Researcher: The target is a bacterial Type I restriction enzyme R protein N-terminal domain-containing protein.

Target sequence: MILDQVTDYITGKEIDNVGAEASRQIFEKFLVETKGYAKSDILVDVPLTVQFKGEDYPSVIDLIVSVEDRPFMAITCVAGSIGSYEREILAGARLLYDHIVPFAVSTDARDAIIKDACTGKTIGQGLDAIPNHTQAQALLKGIEATPLDPEKKSGEMIIYRSFNLEKINK

Starting minibinder: QEEEIEALFIAVLDALIEAKEKAKEKGDSSFDKKPMRRGRRIIEKIDNGDLESAKEDLKELLEILRRSQ

A model of the two together, with the target as the first chain:
Amino acid sequence: MILDQVTDYITGKEIDNVGAEASRQIFEKFLVETKGYAKSDILVDVPLTVQFKGEDYPSVIDLIVSVEDRPFMAITCVAGSIGSYEREILAGARLLYDHIVPFAVSTDARDAIIKDACTGKTIGQGLDAIPNHTQAQALLKGIEATPLDPEKKSGEMIIYRSFNLEKINK
Amino acid sequence: QEEEIEALFIAVLDALIEAKEKAKEKGDSSFDKKPMRRGRRIIEKIDNGDLESAKEDLKELLEILRRSQ
């Protein structure tokens, strides 16, 4: 029997097994079982709505990982071509909350690109470059909560929307 | 300067939406990736501060998209 759904590892909810969902389930397990993050610190399908020409385009960010109640990583899970979506998740990390989520991650659960969301620079590649929980606590101590410059917000929304056109046909 | 680039990018994105809708109407399942790859390279130029080159590339891409109607 072919199943159209899987049980989400983080939330325990039944979800449609489409697109990159298999990669996301593998990566969720990796975050908890290998990198030591608690399930309660991981949010799944976090809403982000951007505006384009006065219209709302609803979207979701696949995963948000918090450390000590502060958002730490924003993550997009893709089936392949992780480099095609690294700029999308960077924009998402900048737009989601009042302060920039410090790290933006694009992953297919076999490889990853990690960007510093404040500077936009790639700071790591590979699953090994993803901080474990202890490393994340140490990093967060050196990171000030930084708001996105309001003048840059509309540009980030346009960029985010452009990737969502291809990925989710919104 | 930034306002002009933003307006060009909005026009490009609008043209990409229209081109995608036309391909869908024709039943063309092949996705033409060239315009999207050009857009991503333009974003890189903007991020690197190469704004004049990015503006020229946006104008060129917009023209290409409008001709393919």

Modeller: All structures and changes in binding here are predictions, not measurements.

Researcher: Characterise the effect of the binder swap E2K on binding to the target.

Modeller: Favourable: predicted binding improves. Glu2, in the binder's first helix, has no lasting contact, whereas Lys2 hydrogen-bonds to the target's Ser154 and the backbone of its Glu151. Lysine's amine can donate hydrogen bonds that a carboxylate cannot, which may explain the gain. This mutant becomes the reference, the design on which new swaps are made and judged.

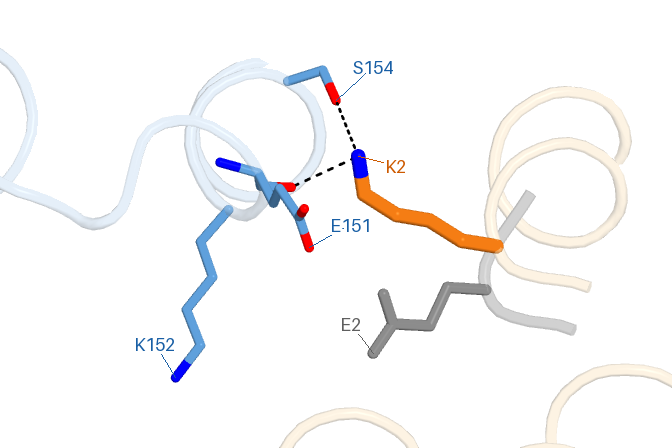
E2K beside target Glu151, Lys152 and Ser154, with the old side chain gray, the new one orange and target residues blue. These views use one predicted model apiece and draw its polar contacts as dashes; the text follows the consensus of the predictions, so the two can differ.

Researcher: Will L13V+R40H let the binder engage the target more strongly?

Modeller: Yes, more strongly, by prediction. In the first helix, Val13 keeps leucine's contacts with target Phe52 and Ser162. In the second, His40 still lies against target Phe163, trading arginine's salt bridge with Glu166 for a hydrogen bond to the Ser162 backbone. Binder Phe9 and Lys20 also gain packing against target Ile159 and Leu165, respectively. Smaller side chains may let the helices settle closer, though neither swap can be credited alone. Both join E2K in the reference.

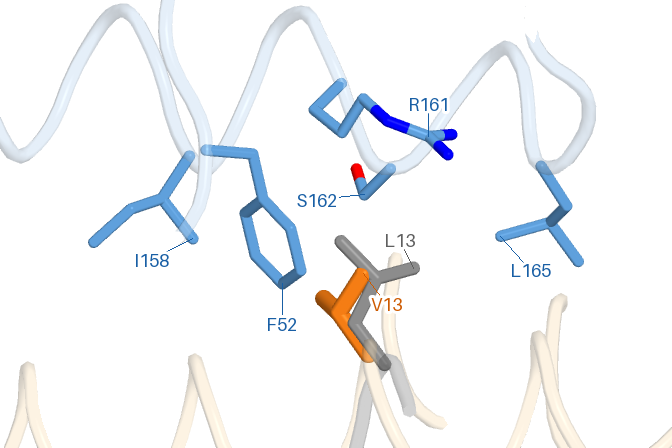
L13V with target Phe52, Ile158, Arg161, Ser162 and Leu165.

Researcher: Does binding get worse or better with E6I?

Modeller: Worse, the prediction says. Glu6, in the binder's first helix, hydrogen-bonds to target Ser154 and rests against Ile158. Isoleucine cannot form that bond and only grazes Ile158, so it seems to give up a polar contact with no useful packing in return. The reference keeps Glu6.

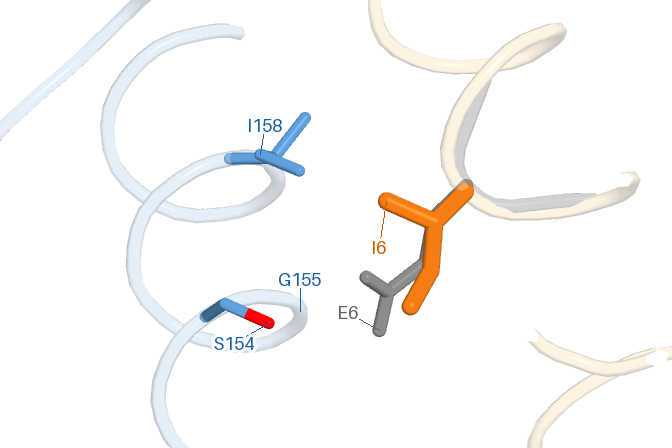
E6I with target Ser154, Gly155 and Ile158.

Researcher: Assuming the I17M mutant were built, would it beat the reference at binding?

Modeller: Probably not; it is expected to fall short. Both side chains meet target Leu165 from the first helix, but with methionine the neighbouring binder Lys20 loses its own contact with that leucine. The stiffer, branched isoleucine may hold this patch together better, and it stays.

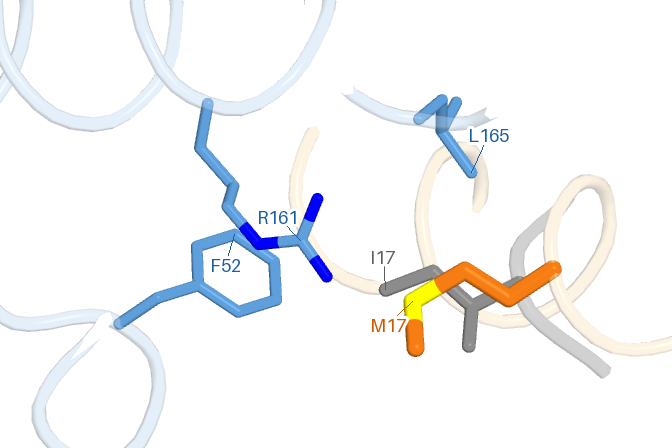
I17M with target Phe52, Arg161 and Leu165.

Researcher: How would you characterise the effect of E6L?

Modeller: Neutral: modelled binding is essentially unaltered. Leu6 loses the hydrogen bond to target Ser154 but keeps the packing against Ile158 that isoleucine largely lost. That suggests reaching Ile158 matters here, and that leucine, branching farther from the backbone, has the better shape for it. The reference is unchanged.

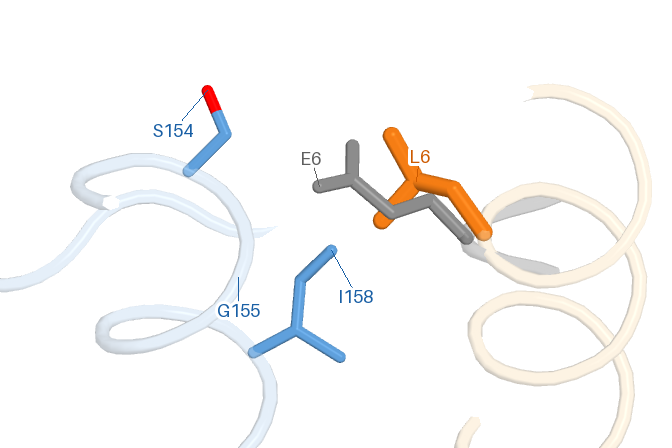
E6L with target Ser154, Gly155 and Ile158.

Researcher: Will H40W+D47Q make the binder hold the target more strongly?

Modeller: No, it is predicted to bind far less strongly. In the reference, His40 touches target Phe163 and bonds to the Ser162 backbone, while Asp47, farther along the binder's second helix, forms a salt bridge with target Arg87. The mutant cannot be placed reliably on the target, so its contacts are unknown. Added bulk, lost charge or both could be responsible, and neither swap is kept.

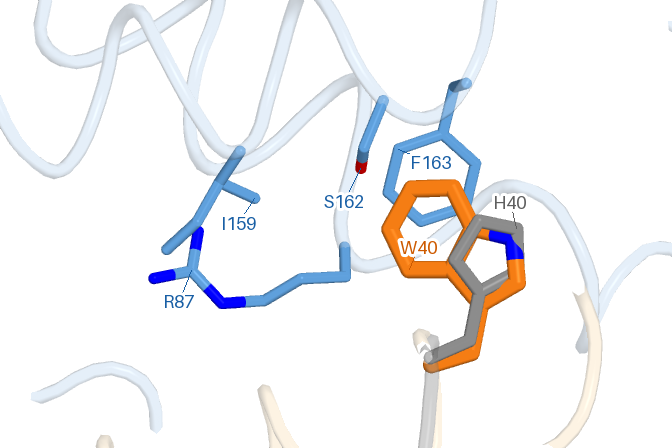
H40W laid onto the earlier design's pose, with target Arg87, Ile159, Ser162 and Phe163.

Researcher: Can you tell me whether binding gets worse or better with V13F?

Modeller: Worse, as modelled. Phe13 keeps valine's contacts with target Phe52 and Ser162 and adds Arg161 and Ile168. Binder Ile17, Met36 and His40 also pick up target Ile168, Phe163 and Ser84, respectively. Yet binder Phe9 leaves target Ile159, and binder Lys20 leaves target Leu165. The large ring may shift the binder at the expense of more valuable packing. Val13 stays.

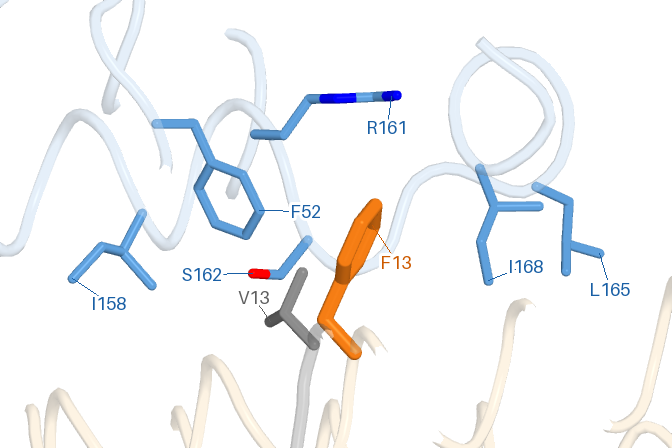
V13F with target Phe52, Ile158, Arg161, Ser162, Leu165 and Ile168.

Researcher: If H40Y were built, would it outdo the reference?

Modeller: Probably not; its predicted binding falls short. Tyrosine preserves the contact with target Phe163 but lacks histidine's hydrogen bond to the target's Ser162 backbone. An aromatic ring alone seems not to replace one that also carries a suitably placed nitrogen. The reference keeps His40.

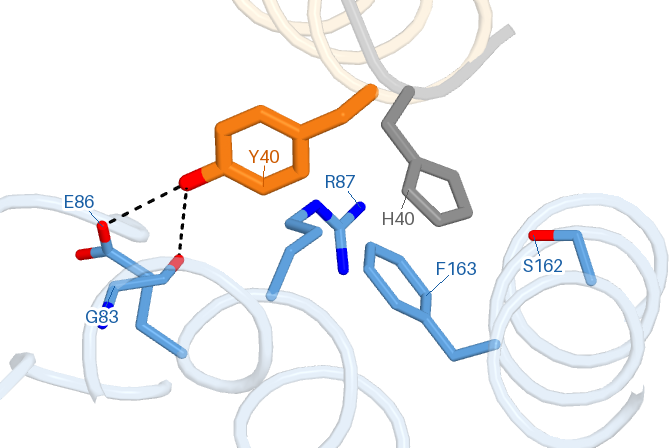
H40Y with target Gly83, Glu86, Arg87, Ser162 and Phe163.

Researcher: Characterise what H40F does to binding.

Modeller: Very unfavourable: computed binding suffers greatly. Phe40 sits against target Phe163 and Ser84, but it cannot bond to the Ser162 backbone, and binder Lys20 loses target Leu165. The missing hydrogen bond is shared with tyrosine, while the lost packing may contribute to the steeper drop. The swap is dropped.

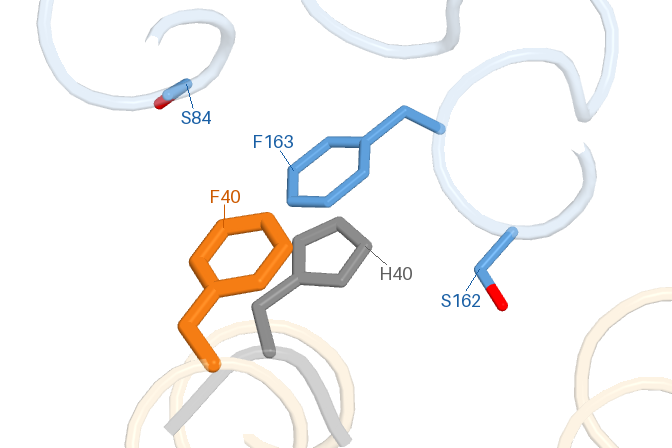
H40F with target Ser84, Ser162 and Phe163.

Researcher: Will D47E let the binder engage the target more strongly?

Modeller: No, far less strongly in the prediction. Binder Asp47 pairs with target Arg87, and with glutamate no dependable bound arrangement emerges. The charge is the same and the side chain just one carbon longer, so the salt bridge may require aspartate's particular reach. Asp47 stays.

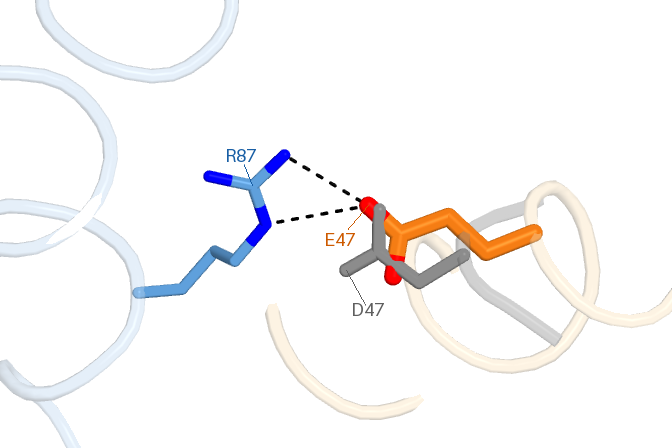
D47E with target Arg87.

Researcher: Is binding worse or better with K2R+I10G?

Modeller: It is expected to be far worse. In the present reference, binder Lys2 only brushes target Glu151, while Ile10, in the first helix, nestles against target Phe52, Lys53 and Ile158. The mutant's placement is too uncertain to read contacts from. Glycine removes a side chain and tends to destabilise helices, making it a plausible cause, but its effect cannot be separated from arginine's. Neither is carried forward.

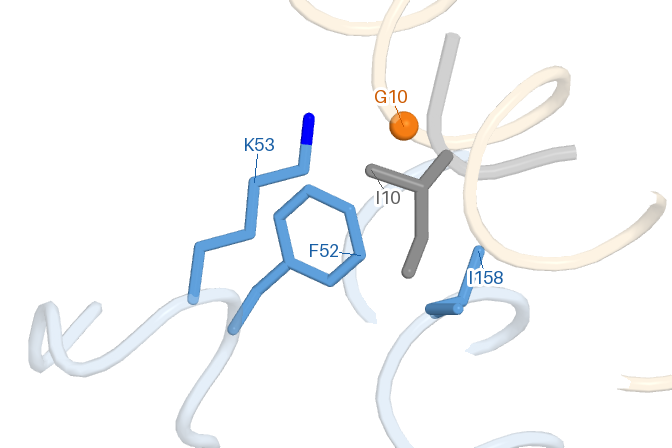
I10G with target Phe52, Lys53 and Ile158.

Researcher: Assuming H40S+D47E were built, would it beat the reference?

Modeller: Probably not; predicted binding falls far short. With no trustworthy model of the complex, it is unclear what becomes of the old contacts with target Ser162, Phe163 and Arg87. D47E alone already causes a large drop, so this says little about serine at binder position 40. The reference stands.

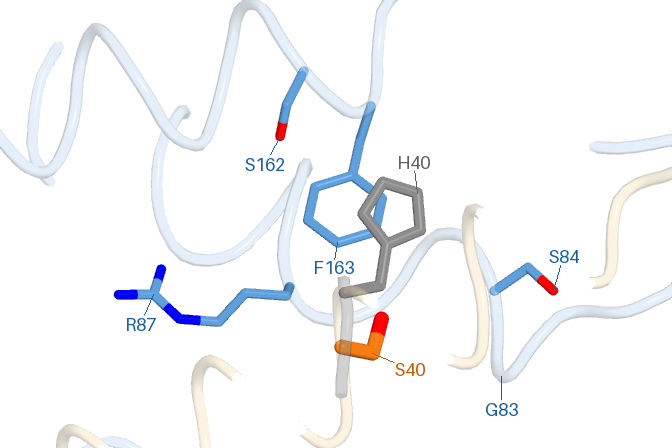
H40S with target Gly83, Ser84, Arg87, Ser162 and Phe163.

Researcher: Characterise the effect of G39K on binding.

Modeller: Very favourable: predicted binding improves greatly. Gly39, in the binder's second helix, has no consistent contact. Lys39 lies along target Ser162 and hydrogen-bonds to both its side chain and its backbone. Binder Glu6, Phe9 and Glu21 also gain packing against target Ser154, Ser162 and Lys167, respectively. Lysine appears to span a gap and steady the wider interface. G39K joins E2K, L13V and R40H in the reference.

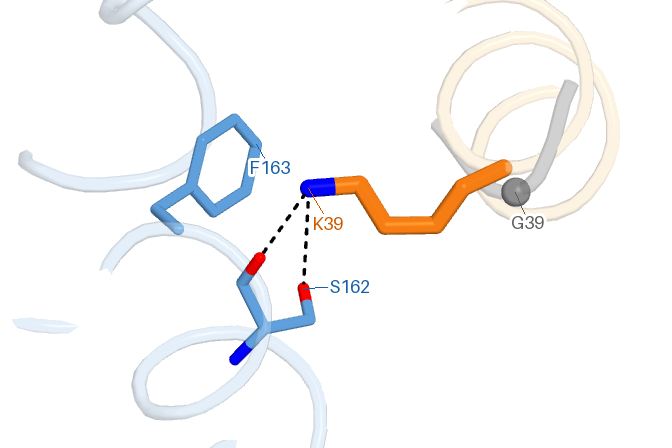
G39K with target Ser162 and Phe163.

Researcher: Will E6H+K39Q give a stronger grip on the target?

Modeller: No, a far weaker one is predicted. His6 keeps a hydrogen bond to target Ser154 and contact with Ile158, but loses glutamate's packing against Ser154 and its bond to the Gly155 backbone. Binder Gln39 scarcely reaches target Ser162, forfeiting lysine's hydrogen bonds. Binder Phe9 and Ile43 also lose target Ser162 and Phe163, respectively. Glutamine may be too short, although either swap could contribute. Both are set aside.

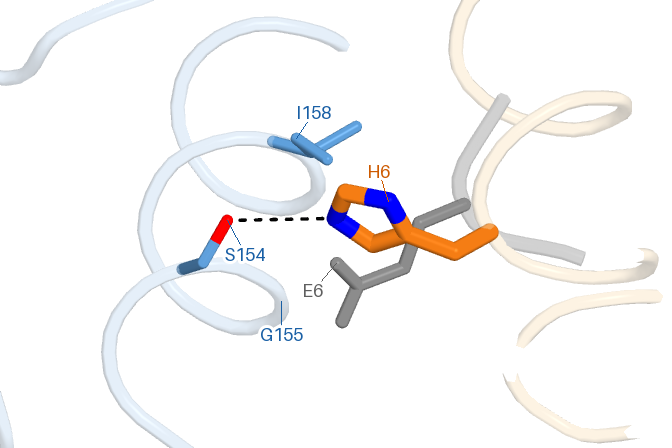
E6H with target Ser154, Gly155 and Ile158.

Researcher: Does I10T+S29D make binding worse or better?

Modeller: Most likely neither, going by the prediction. Thr10 retains target Phe52 and Lys53 while losing Ile158. Binder position 29, in a loop, has no stable contact as serine or aspartate. Threonine branches like isoleucine and may preserve enough of its shape. The reference takes neither swap.

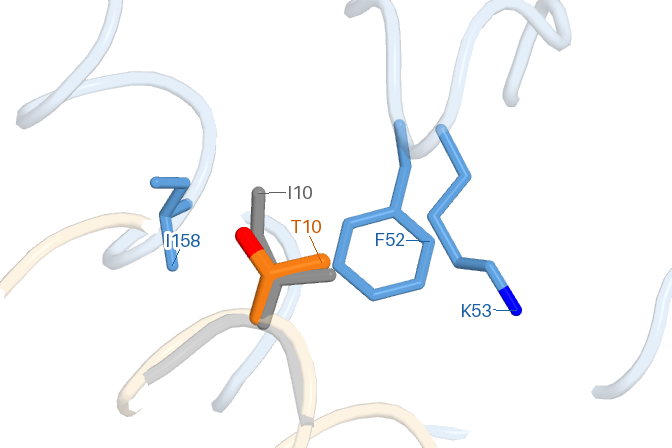
I10T with target Phe52, Lys53 and Ile158.

Researcher: Would an E18Q mutant, if built, beat the reference?

Modeller: Probably not; their computed binding is about even. Glu18, in the binder's first helix, forms a salt bridge with target Lys167, and glutamine holds no lasting contact. The pair seems to add little, perhaps because water competes for both charges. Glu18 remains.

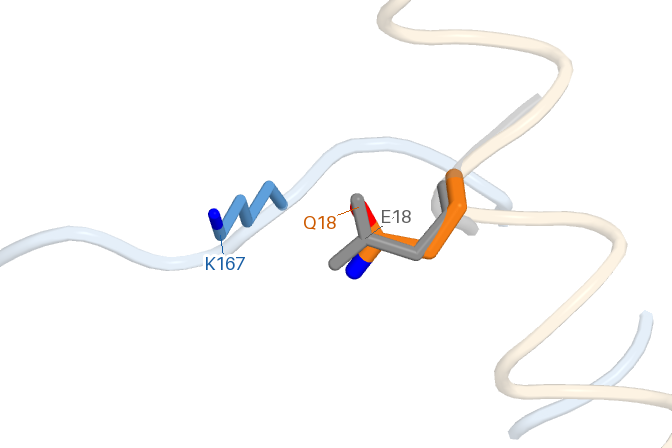
E18Q with target Lys167.

Researcher: How would you characterise the effect of F9I?

Modeller: Very unfavourable: modelled binding suffers badly. From the first helix, Phe9 spans target Ile158, Ile159 and Ser162, whereas isoleucine reaches only Ile158. Binder Glu6, Lys20 and Glu21 lose packing against target Ser154, Leu165 and Lys167, respectively. Binder Lys39 gains target Phe163, but binder Glu44 comes near the similarly charged target Glu86. The binder may sit less well with a side chain that branches so near the backbone here. Phe9 stays.

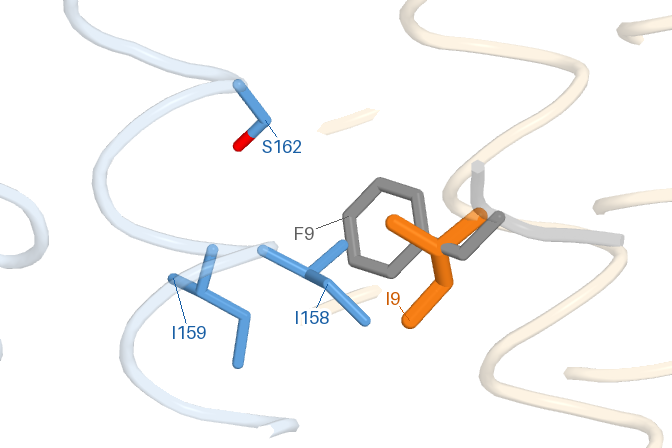
F9I with target Ile158, Ile159 and Ser162.

Researcher: Will K24L let the binder engage the target more strongly?

Modeller: No, about as strongly, by prediction. Lys24, in the binder's first helix, pairs with target Glu166, while leucine finds no steady partner. Like the nearby salt bridge from binder Glu18, this one appears dispensable. The reference is unchanged.

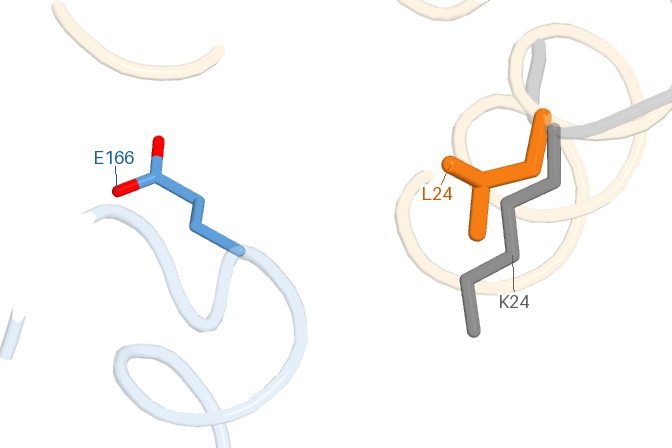
K24L with target Glu166.

Researcher: Can you tell me whether binding gets worse or better with F9L+D14E?

Modeller: Most likely neither, as computed. Leu9 keeps only target Ile158. Glu14, also in the binder's first helix, retains aspartate's packing and salt bridge with target Lys53 and adds Phe52. The shifts elsewhere match those with F9I, except that binder Lys20 keeps target Leu165. Leucine may suit the helix better than isoleucine, or Glu14 may compensate; this mutant cannot distinguish the two. Neither swap is adopted.

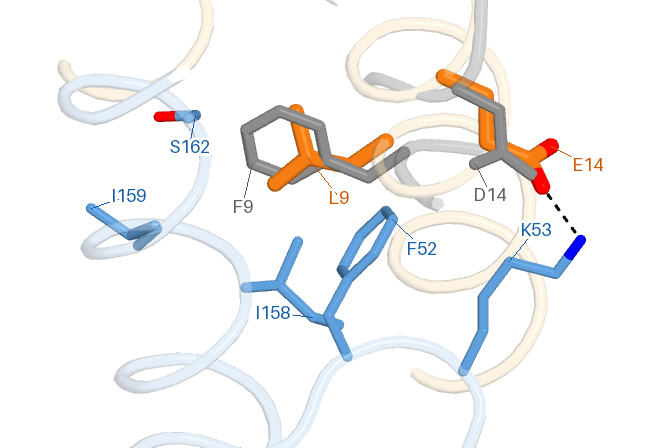
F9L+D14E with target Phe52, Lys53, Ile158, Ile159 and Ser162.

Researcher: Which design is best overall?

Modeller: The one carrying E2K+L13V+G39K+R40H. It is predicted to bind far better than the start, and its interface is modelled with confidence.

Its sequence: QKEEIEALFIAVVDALIEAKEKAKEKGDSSFDKKPMRRKHRIIEKIDNGDLESAKEDLKELLEILRRSQ

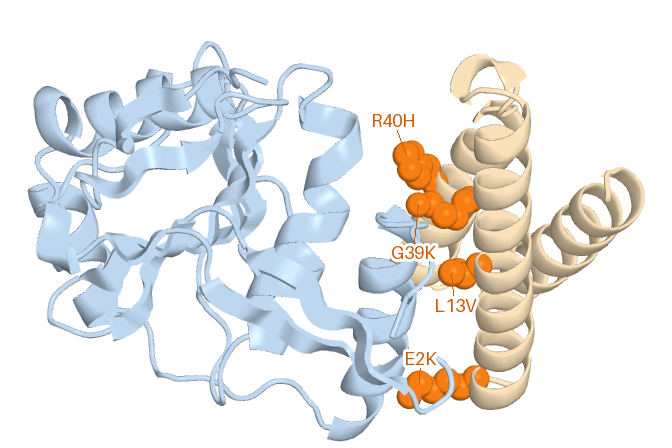
The whole final complex, with the target pale blue, the binder pale orange and side chains that differ from the start as orange spheres.

Researcher: What does this target want from a binder?

Modeller: The predictions favour two helices that cover the target's hydrophobic Phe52, Ile158, Ile159, Phe163 and Leu165, secured by well-placed polar groups.

On the binder's second helix, they favour a long hydrogen-bond donor, Lys39, reaching target Ser162, and a short acid, Asp47, facing target Arg87, with binder Ile43 packing between them. His40 fares better against target Phe163 than tyrosine or phenylalanine, although that comparison precedes Lys39, and histidine's backbone hydrogen bond is absent from the final design.

On the first helix, they favour the broad ring of Phe9, a compact Val13 and branched side chains at positions 10 and 17. Position 6 does best with something that reaches target Ile158, as glutamate and leucine do, and Lys2 offers a helpful donor near target Glu151. The salt bridges from binder Glu18 and Lys24 each seem optional.

They disfavour isoleucine at binder positions 6 and 9, phenylalanine at 13, methionine at 17 and even the conservative glutamate at 47. Glycine at 10 and glutamine at 39 are suspect too, though each appears only alongside another swap.